# Fitting a minibinder to a charged protein surface

How does a small helical protein hold on to a surface lined with carboxylates? Charged groups are comfortable in water, so a binder that covers them must offer suitable partners in return. Here that problem is posed by a nuclear transport factor 2 family protein from Actinomycetota, and the binder has 64 residues.

Target sequence: MKSDQFRAAAESKDFSGVEEIFSPDVVFNSPFVFRPYHGLEPLKVLLGNVVEVLEDFRYIAHTETGDTAVLVFEAAVGDRLLNGVDVLRFGDDGKVAEMSVMIRPMSGLQAVGEEMSRRMEAAGVKPA

Starting binder: SEEEALRALWEKMARIRAAAWKQSGDSLEEARERYEKTLRRKGLSEEFVEQIGEFFSEQFRAAR

Predicted complex (target, then binder):
């Protein structure tokens, strides 16, 4: 599947090869704010931090149809257990052109958001 | 002490995970290995990982 390379990077917590996985003009839709992030530079920072914030990460479902992949995961932040979904849309270059993340429940989303907000502010990365 | 507080935190988190993962159908071996991977990622010593892993196993066996 086209999404296999993304899955391997997420499971290994190693997105050092973002240029091989994502299009240069990739759009990232955060579960926290409406405005998206654009391009590889903010995405490198986002992914590098979120792999450390999410504990006990594992994918429990994975499907790909046409140019869309849906990957469902389990994770935790401290004492907050959560589920999430990564939705990937592939472009004509076969790379991820758009990535959207959804998380439940509210308490899990809030815990991830608090950790990520501190990290992204410290790194100076903002949505468009 | 800071060490006692840290242990209590990791034990609390072990109890929560053990209960949830037993309910979801994981084997003890799978569940313990998953949690120990997280502990190692956090930089905890192998001695501490083993101690918390033993506590995890106790909680997993006791969980419904």
């Amino acid at each position: 599947m086209k999404s296999d390379q993304f899955r391997a990077a997420a499971e290994s917590k190693d997105f050092s090869g973002v240029e091989e996985i994502f299009s240069p003009d990739v759009v990232f839709n955060s579960p926290f704010v409406f405005r998206p992030y654009h391009g590889l530079e903010p995405l490198k920072v986002l992914l590098g931090n979120v792999v450390e914030v999410l504990e006990d990460f594992r994918y429990i479902a994975h499907t790909e149809t046409g140019d869309t992949a849906v990957l469902v995961f389990e994770a935790a932040v401290g004492d907050r257990l959560l589920n999430g979904v990564d939705v990937l849309r592939f472009g004509d270059d076969g790379k991820v052109a758009e990535m959207s993340v959804m998380i439940r429940p509210m308490s899990g989303l809030q815990a991830v958001g608090e950790e990520m907000s501190r990290r992204m502010e410290a790194a100076g990365v903002k949505p468009a | 002490s800071e060490e006692e507080a840290l242990r209590a935190l990791w034990e609390k988190m072990a109890r929560i995970r053990a209960a949830a993962w037993k309910q979801s159908g994981d084997s003890l071996e799978e569940a313990r290995e998953r949690y120990e991977k997280t502990l190692r990622r956090k930089g905890l010593s192998e001695e501490f990982v083993e101690q918390i892993g033993e506590f995890f196993s106790e909680q997993f066996r006791a969980a419904r």

The site includes the target's loop residues Glu55, Asp56, Gly78 and Asp79, with Lys13, Glu52, Arg58, Glu74 and Leu81 around them. The binder meets it with its first two helices and the loop between. All structures here are computed, and every gain, loss or tie is an estimate rather than a measurement. Each variant is built from, and compared with, the best design so far.

## The acidic loops and their neighbours

What does R17K+K42R do?

Prediction: It scores far below the starting design, with no dependable binding pose. In the original, binder Arg17 forms salt bridges with target Glu55 and Asp56 and hydrogen-bonds to the Gly78 backbone, while binder Lys42 pairs with Glu55. Both changes keep the charge, so side-chain shape probably matters.

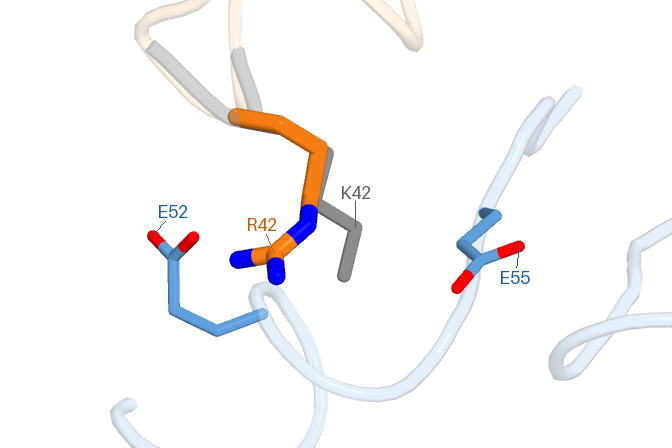
K42R laid onto the earlier pose near target Glu52 and Glu55, with the old side chain gray, the new one orange and target residues blue. The close-ups each come from a single predicted structure, whose polar contacts are dashed; some don't hold up in repeat predictions, and the text doesn't count them.

How does I16Y+R34N fare?

Prediction: The effect is strongly negative, and the pose becomes uncertain. Binder Ile16 rests against target Asp79 and Leu81, where tyrosine may be too bulky. Binder Arg34 reaches the target's Asp56 backbone and Glu74, a span asparagine is unlikely to cover. Either change could be responsible.

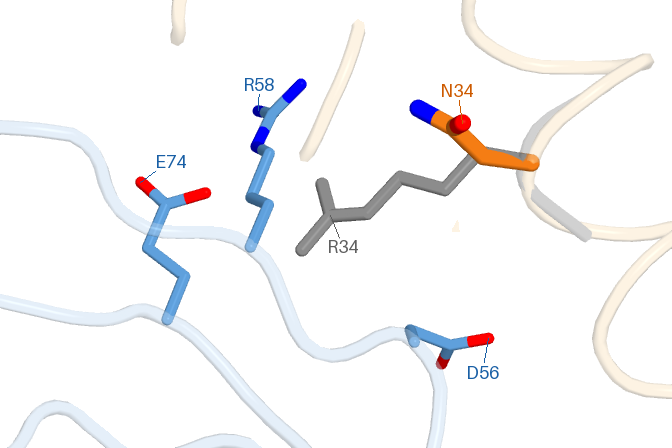
R34N laid onto the earlier pose, with target Asp56, Arg58 and Glu74.

What happens with S24G?

Prediction: It scores about level. Binder Ser24 only grazes target Arg58, and glycine makes no lasting contact, so little seems to be at stake. Serine stays.

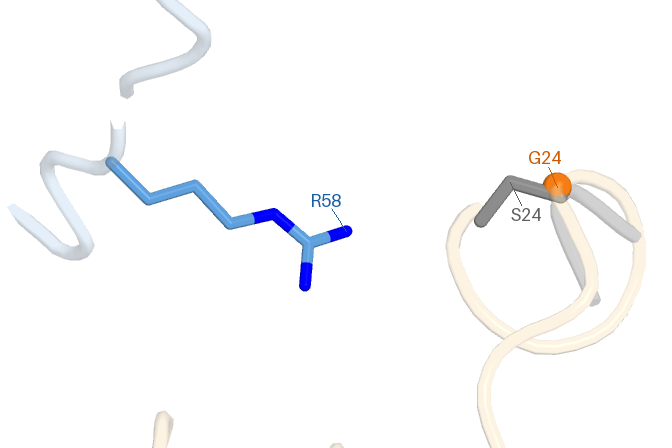
S24G beside target Arg58.

And K12E+R41A?

Prediction: This is expected to hurt badly, leaving no reliable pose. Binder Lys12 pairs with target Asp79, which glutamate would likely repel. Alanine cannot reproduce binder Arg41's salt bridge to target Glu52 or its packing against Lys13.

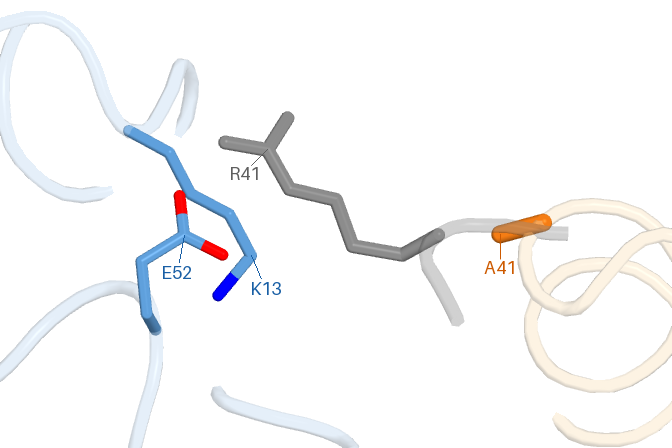
R41A with target Lys13 and Glu52.

## The connecting loop and the second helix

What is the effect of D26L?

Prediction: Strongly negative, with the binder no longer placed convincingly. Its loop residue Asp26 forms a salt bridge with target Arg58. Leucine is similar in size but uncharged, which suggests that this ion pair helps anchor the loop.

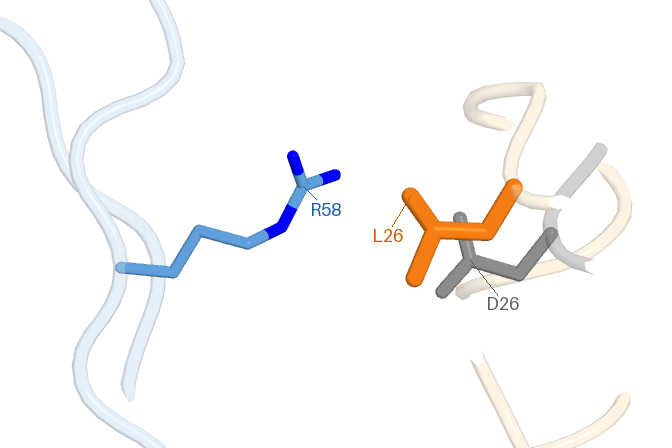
D26L beside target Arg58.

How does R41Y compare?

Prediction: It scores far below the best design so far and has no settled pose. Tyrosine might still lie against target Lys13, but it cannot form a salt bridge with Glu52. Bulk apparently does not replace arginine's charge.

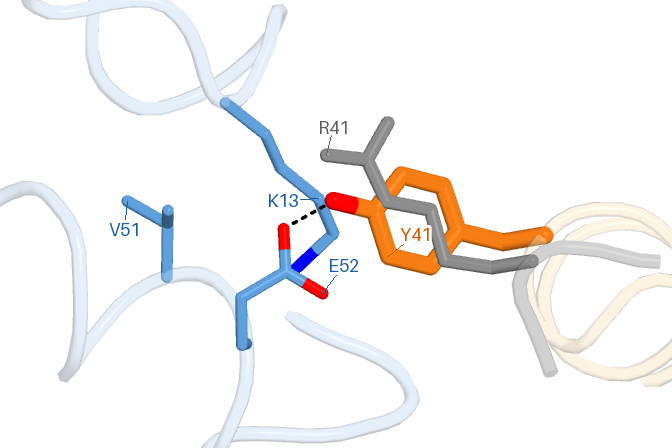
R41Y with target Lys13, Val51 and Glu52.

What about I16M+K42E?

Prediction: The pair is expected to hurt greatly, and the docking is unclear. Methionine puts a flexible chain where binder Ile16 meets target Leu81, and glutamate at 42 would face the like-charged target Glu55. Repulsion is a plausible cause, though the changes are not separated.

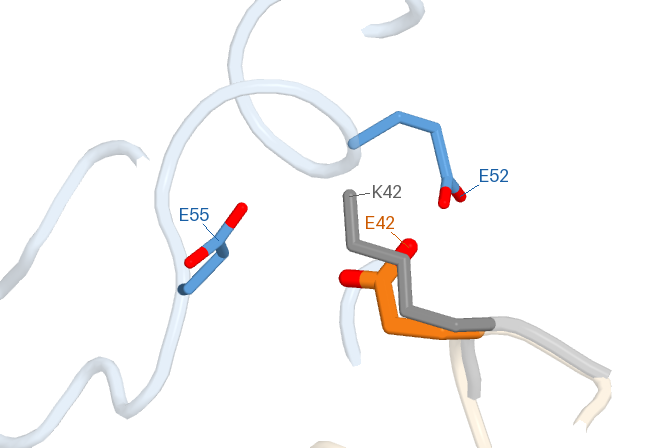
K42E laid onto the earlier pose, with target Glu52 and Glu55.

## Around Asp79, Arg58 and Glu55

What does K12R+F56L do?

Prediction: It scores above the starting design, and both changes are carried forward. Binder Arg12 keeps the salt bridge to target Asp79, and its guanidinium group may engage the carboxylate better. Binder position 56, in the third helix, makes no stable target contact before or after. The contacts do not reveal which change helps.

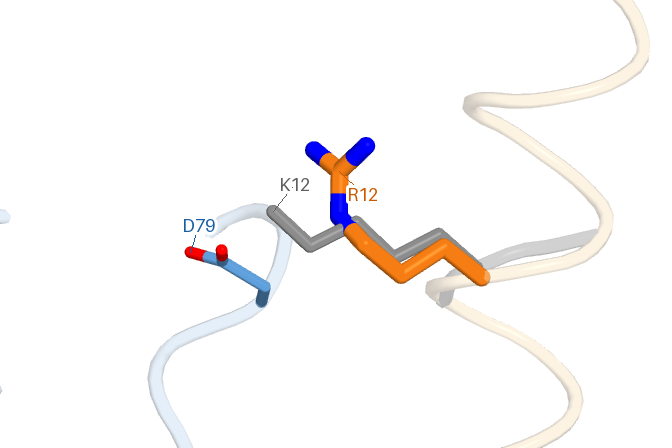
K12R beside target Asp79.

How does W21T+D26Q fare?

Prediction: The effect is strongly negative, with no trustworthy pose. Threonine offers far less surface than binder Trp21, which lies against target Asp56. Glutamine at 26 could hydrogen-bond to target Arg58 but lacks the opposite charge.

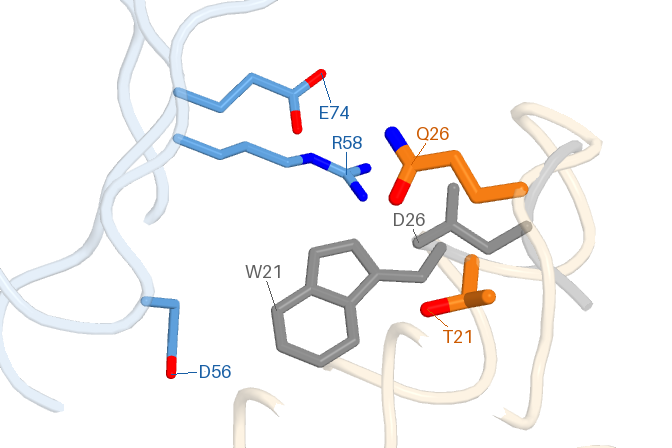
D26Q+W21T laid onto the earlier pose, with target Asp56, Arg58 and Glu74.

What does S24G do in the updated binder?

Prediction: Again it makes essentially no difference and is not kept. Only the binder serine's faint touch on target Arg58 disappears.

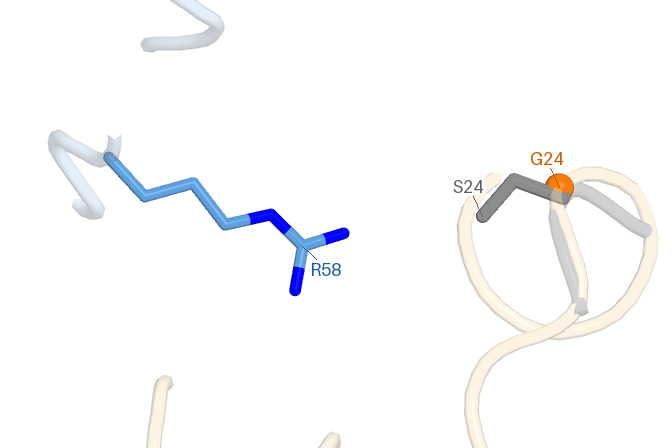
S24G near target Arg58.

And K42R on its own?

Prediction: It scores far below the best design so far, and the pose is in doubt. Binder Lys42 both lies along target Glu55 and pairs with its charge. Arginine's longer, broader side chain may fit poorly there, and this change could alone account for the R17K+K42R result.

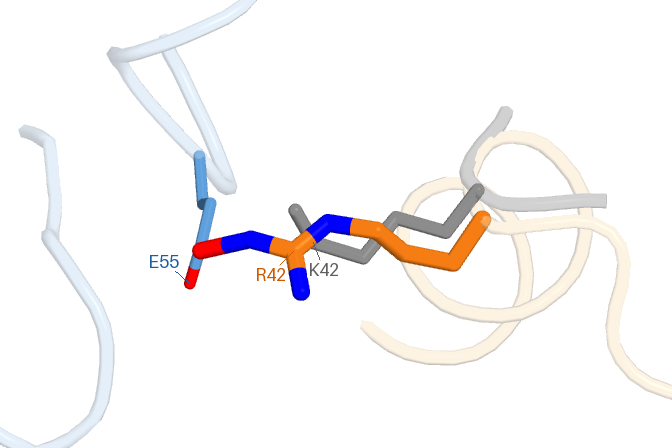
K42R beside target Glu55.

## The surface around Asp56

What happens with R17I+D26E?

Prediction: It is expected to hurt severely, and no clear pose emerges. Isoleucine cannot supply binder Arg17's salt bridges to target Glu55 and Asp56. Glutamate at 26 keeps the charge facing target Arg58 but adds length, and its own effect is unknown.

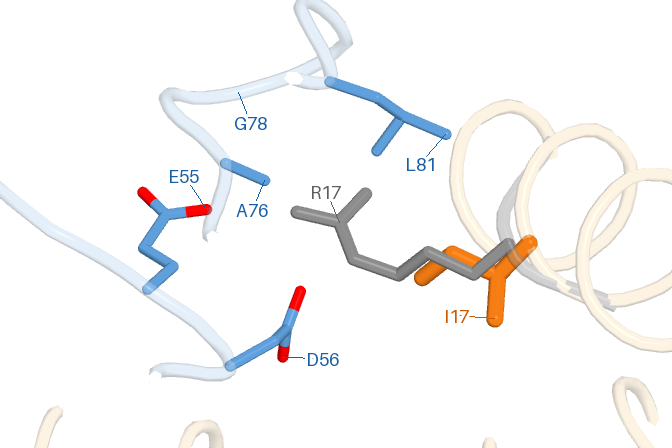
R17I laid onto the earlier pose, with target Glu55, Asp56, Ala76, Gly78 and Leu81.

How does D26W+T38W compare?

Prediction: It scores far lower, without a credible pose. Binder Thr38 nestles against target Glu55 and hydrogen-bonds to both the backbone and side chain of Asp56. Tryptophan probably crowds that spot, while the change at 26 removes the charge partner of target Arg58.

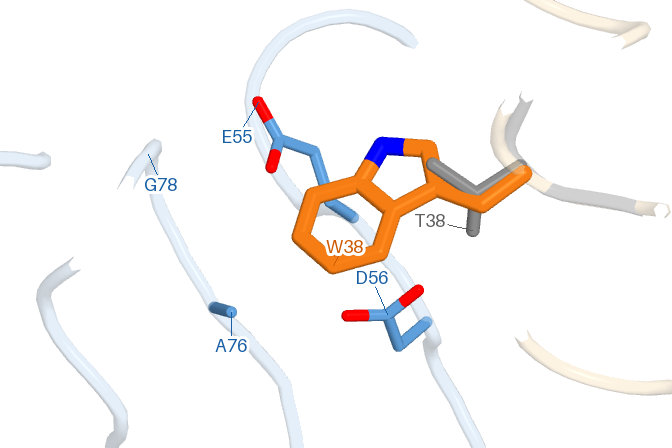
T38W laid onto the earlier pose, with target Glu55, Asp56, Ala76 and Gly78.

What is the effect of R17N+R34N?

Prediction: Strongly negative, and the binder's position is unresolved. The two binder arginines hold target Asp56 between them while reaching Glu55 and Glu74. Short, neutral asparagines probably cannot sustain that network.

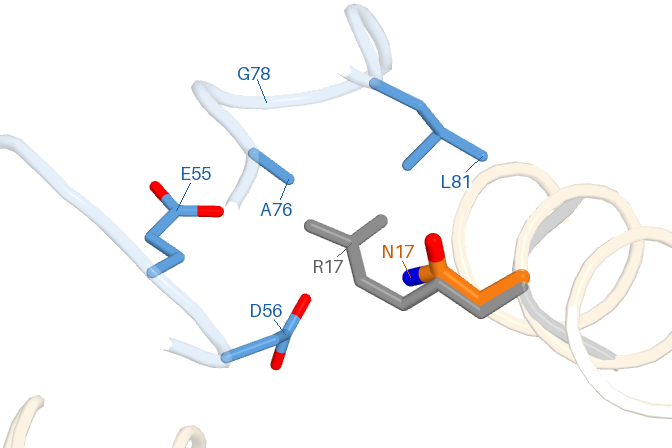
R17N laid onto the earlier pose, with target Glu55, Asp56, Ala76, Gly78 and Leu81.

What does A19Q+Y35F do?

Prediction: The effect is positive, and both changes join the best design so far. Binder position 19 has no lasting target contact either way, and Phe35 brushes target Asp56 just as Tyr35 does. Binder Arg17 even loses its packing against Asp56, though it keeps the salt bridge. These contacts do not explain the gain.

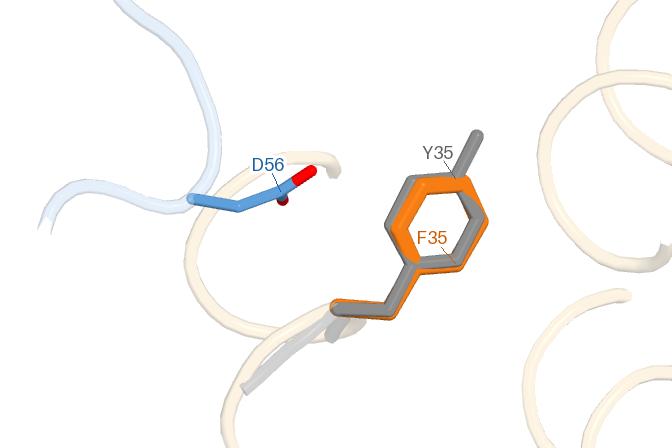
Y35F beside target Asp56.

What about W21N+R34Q?

Prediction: It scores far below the best design so far, with an uncertain pose. Asparagine gives up the broad ring that binder Trp21 sets against target Asp56. Glutamine at 34 would avoid a like-charge approach to target Arg58, but also forfeits the salt bridge to Glu74.

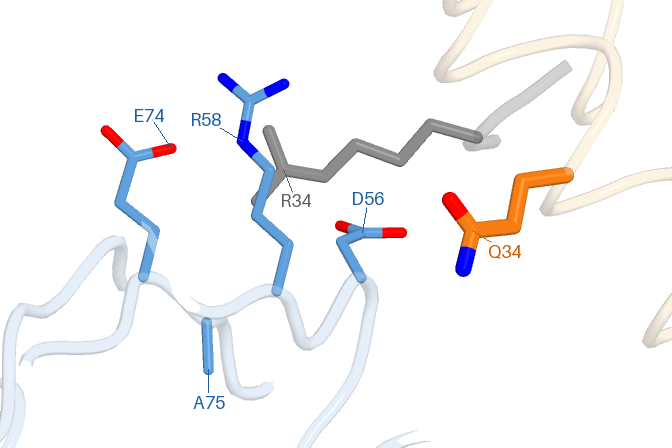
R34Q laid onto the earlier pose, with target Asp56, Arg58, Glu74 and Ala75.

## The first helix at Gly78

How does R17T fare?

Prediction: It is expected to hurt greatly, and the model cannot place the binder reliably. This change isolates binder Arg17. Threonine is neutral and probably too short to link target Glu55, Asp56 and the Gly78 backbone.

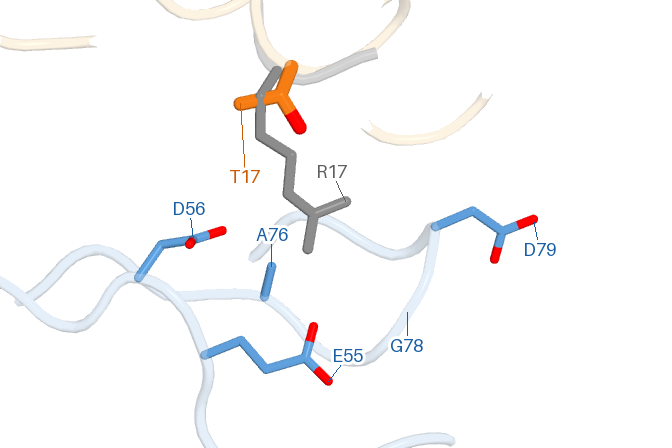
R17T laid onto the earlier pose, with target Glu55, Asp56, Ala76, Gly78 and Asp79.

What happens with M13R?

Prediction: It scores above the best design so far and is kept. Binder Met13 at this point lies against target Gly78 and Asp79. Arginine preserves the Gly78 packing and adds a salt bridge to Asp79, the likely source of the gain.

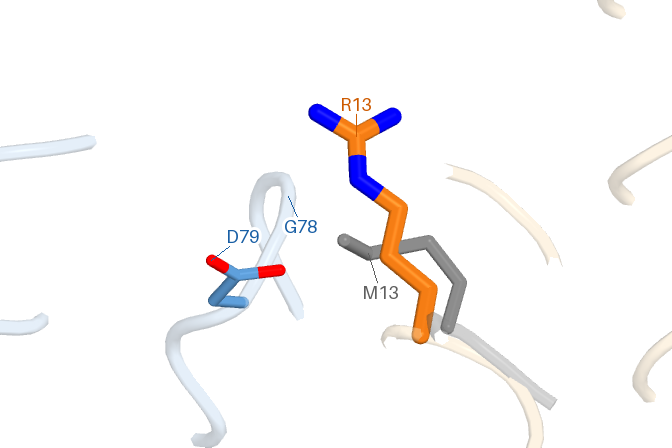
M13R with target Gly78 and Asp79.

## What this target wants

The best design overall carries K12R+M13R+A19Q+Y35F+F56L. It scores far above the start, and its interface is predicted with confidence.

Its sequence: SEEEALRALWERRARIRAQAWKQSGDSLEEARERFEKTLRRKGLSEEFVEQIGEFLSEQFRAAR

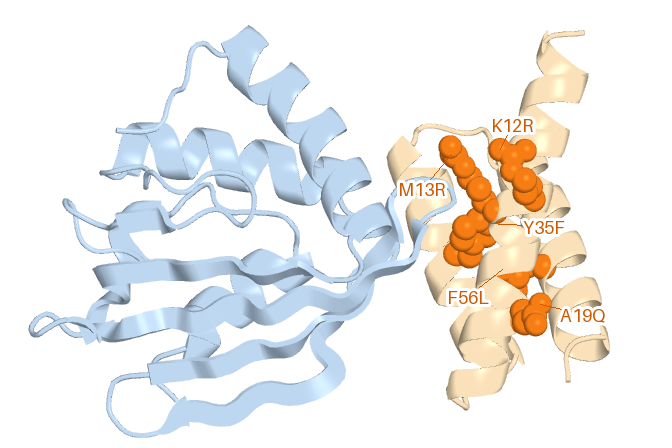
The final complex, with the target pale blue, the binder pale orange and side chains that differ from the start as orange spheres.

The predictions favor positive side chains matched to individual target carboxylates: binder Arg12 and Arg13 at Asp79, Arg17 at Glu55 and Asp56, Arg34 at Glu74, Arg41 at Glu52, and Lys42 at Glu55. They also favor one negative charge, binder Asp26, opposite target Arg58. Single changes support the choices at 13, 17, 26, 41 and 42.

Between these charges, the modelled interface uses branched, nonpolar binder Ile16 on target Leu81, and the broad Trp21 and small hydrogen-bonding Thr38 at target Asp56. These three, like positions 12 and 34, are changed only in pairs, so their individual importance is less certain. Binder position 24 accepts serine or glycine.

The predictions argue against neutralizing or reversing the paired charges, and against assuming that lysine and arginine are interchangeable.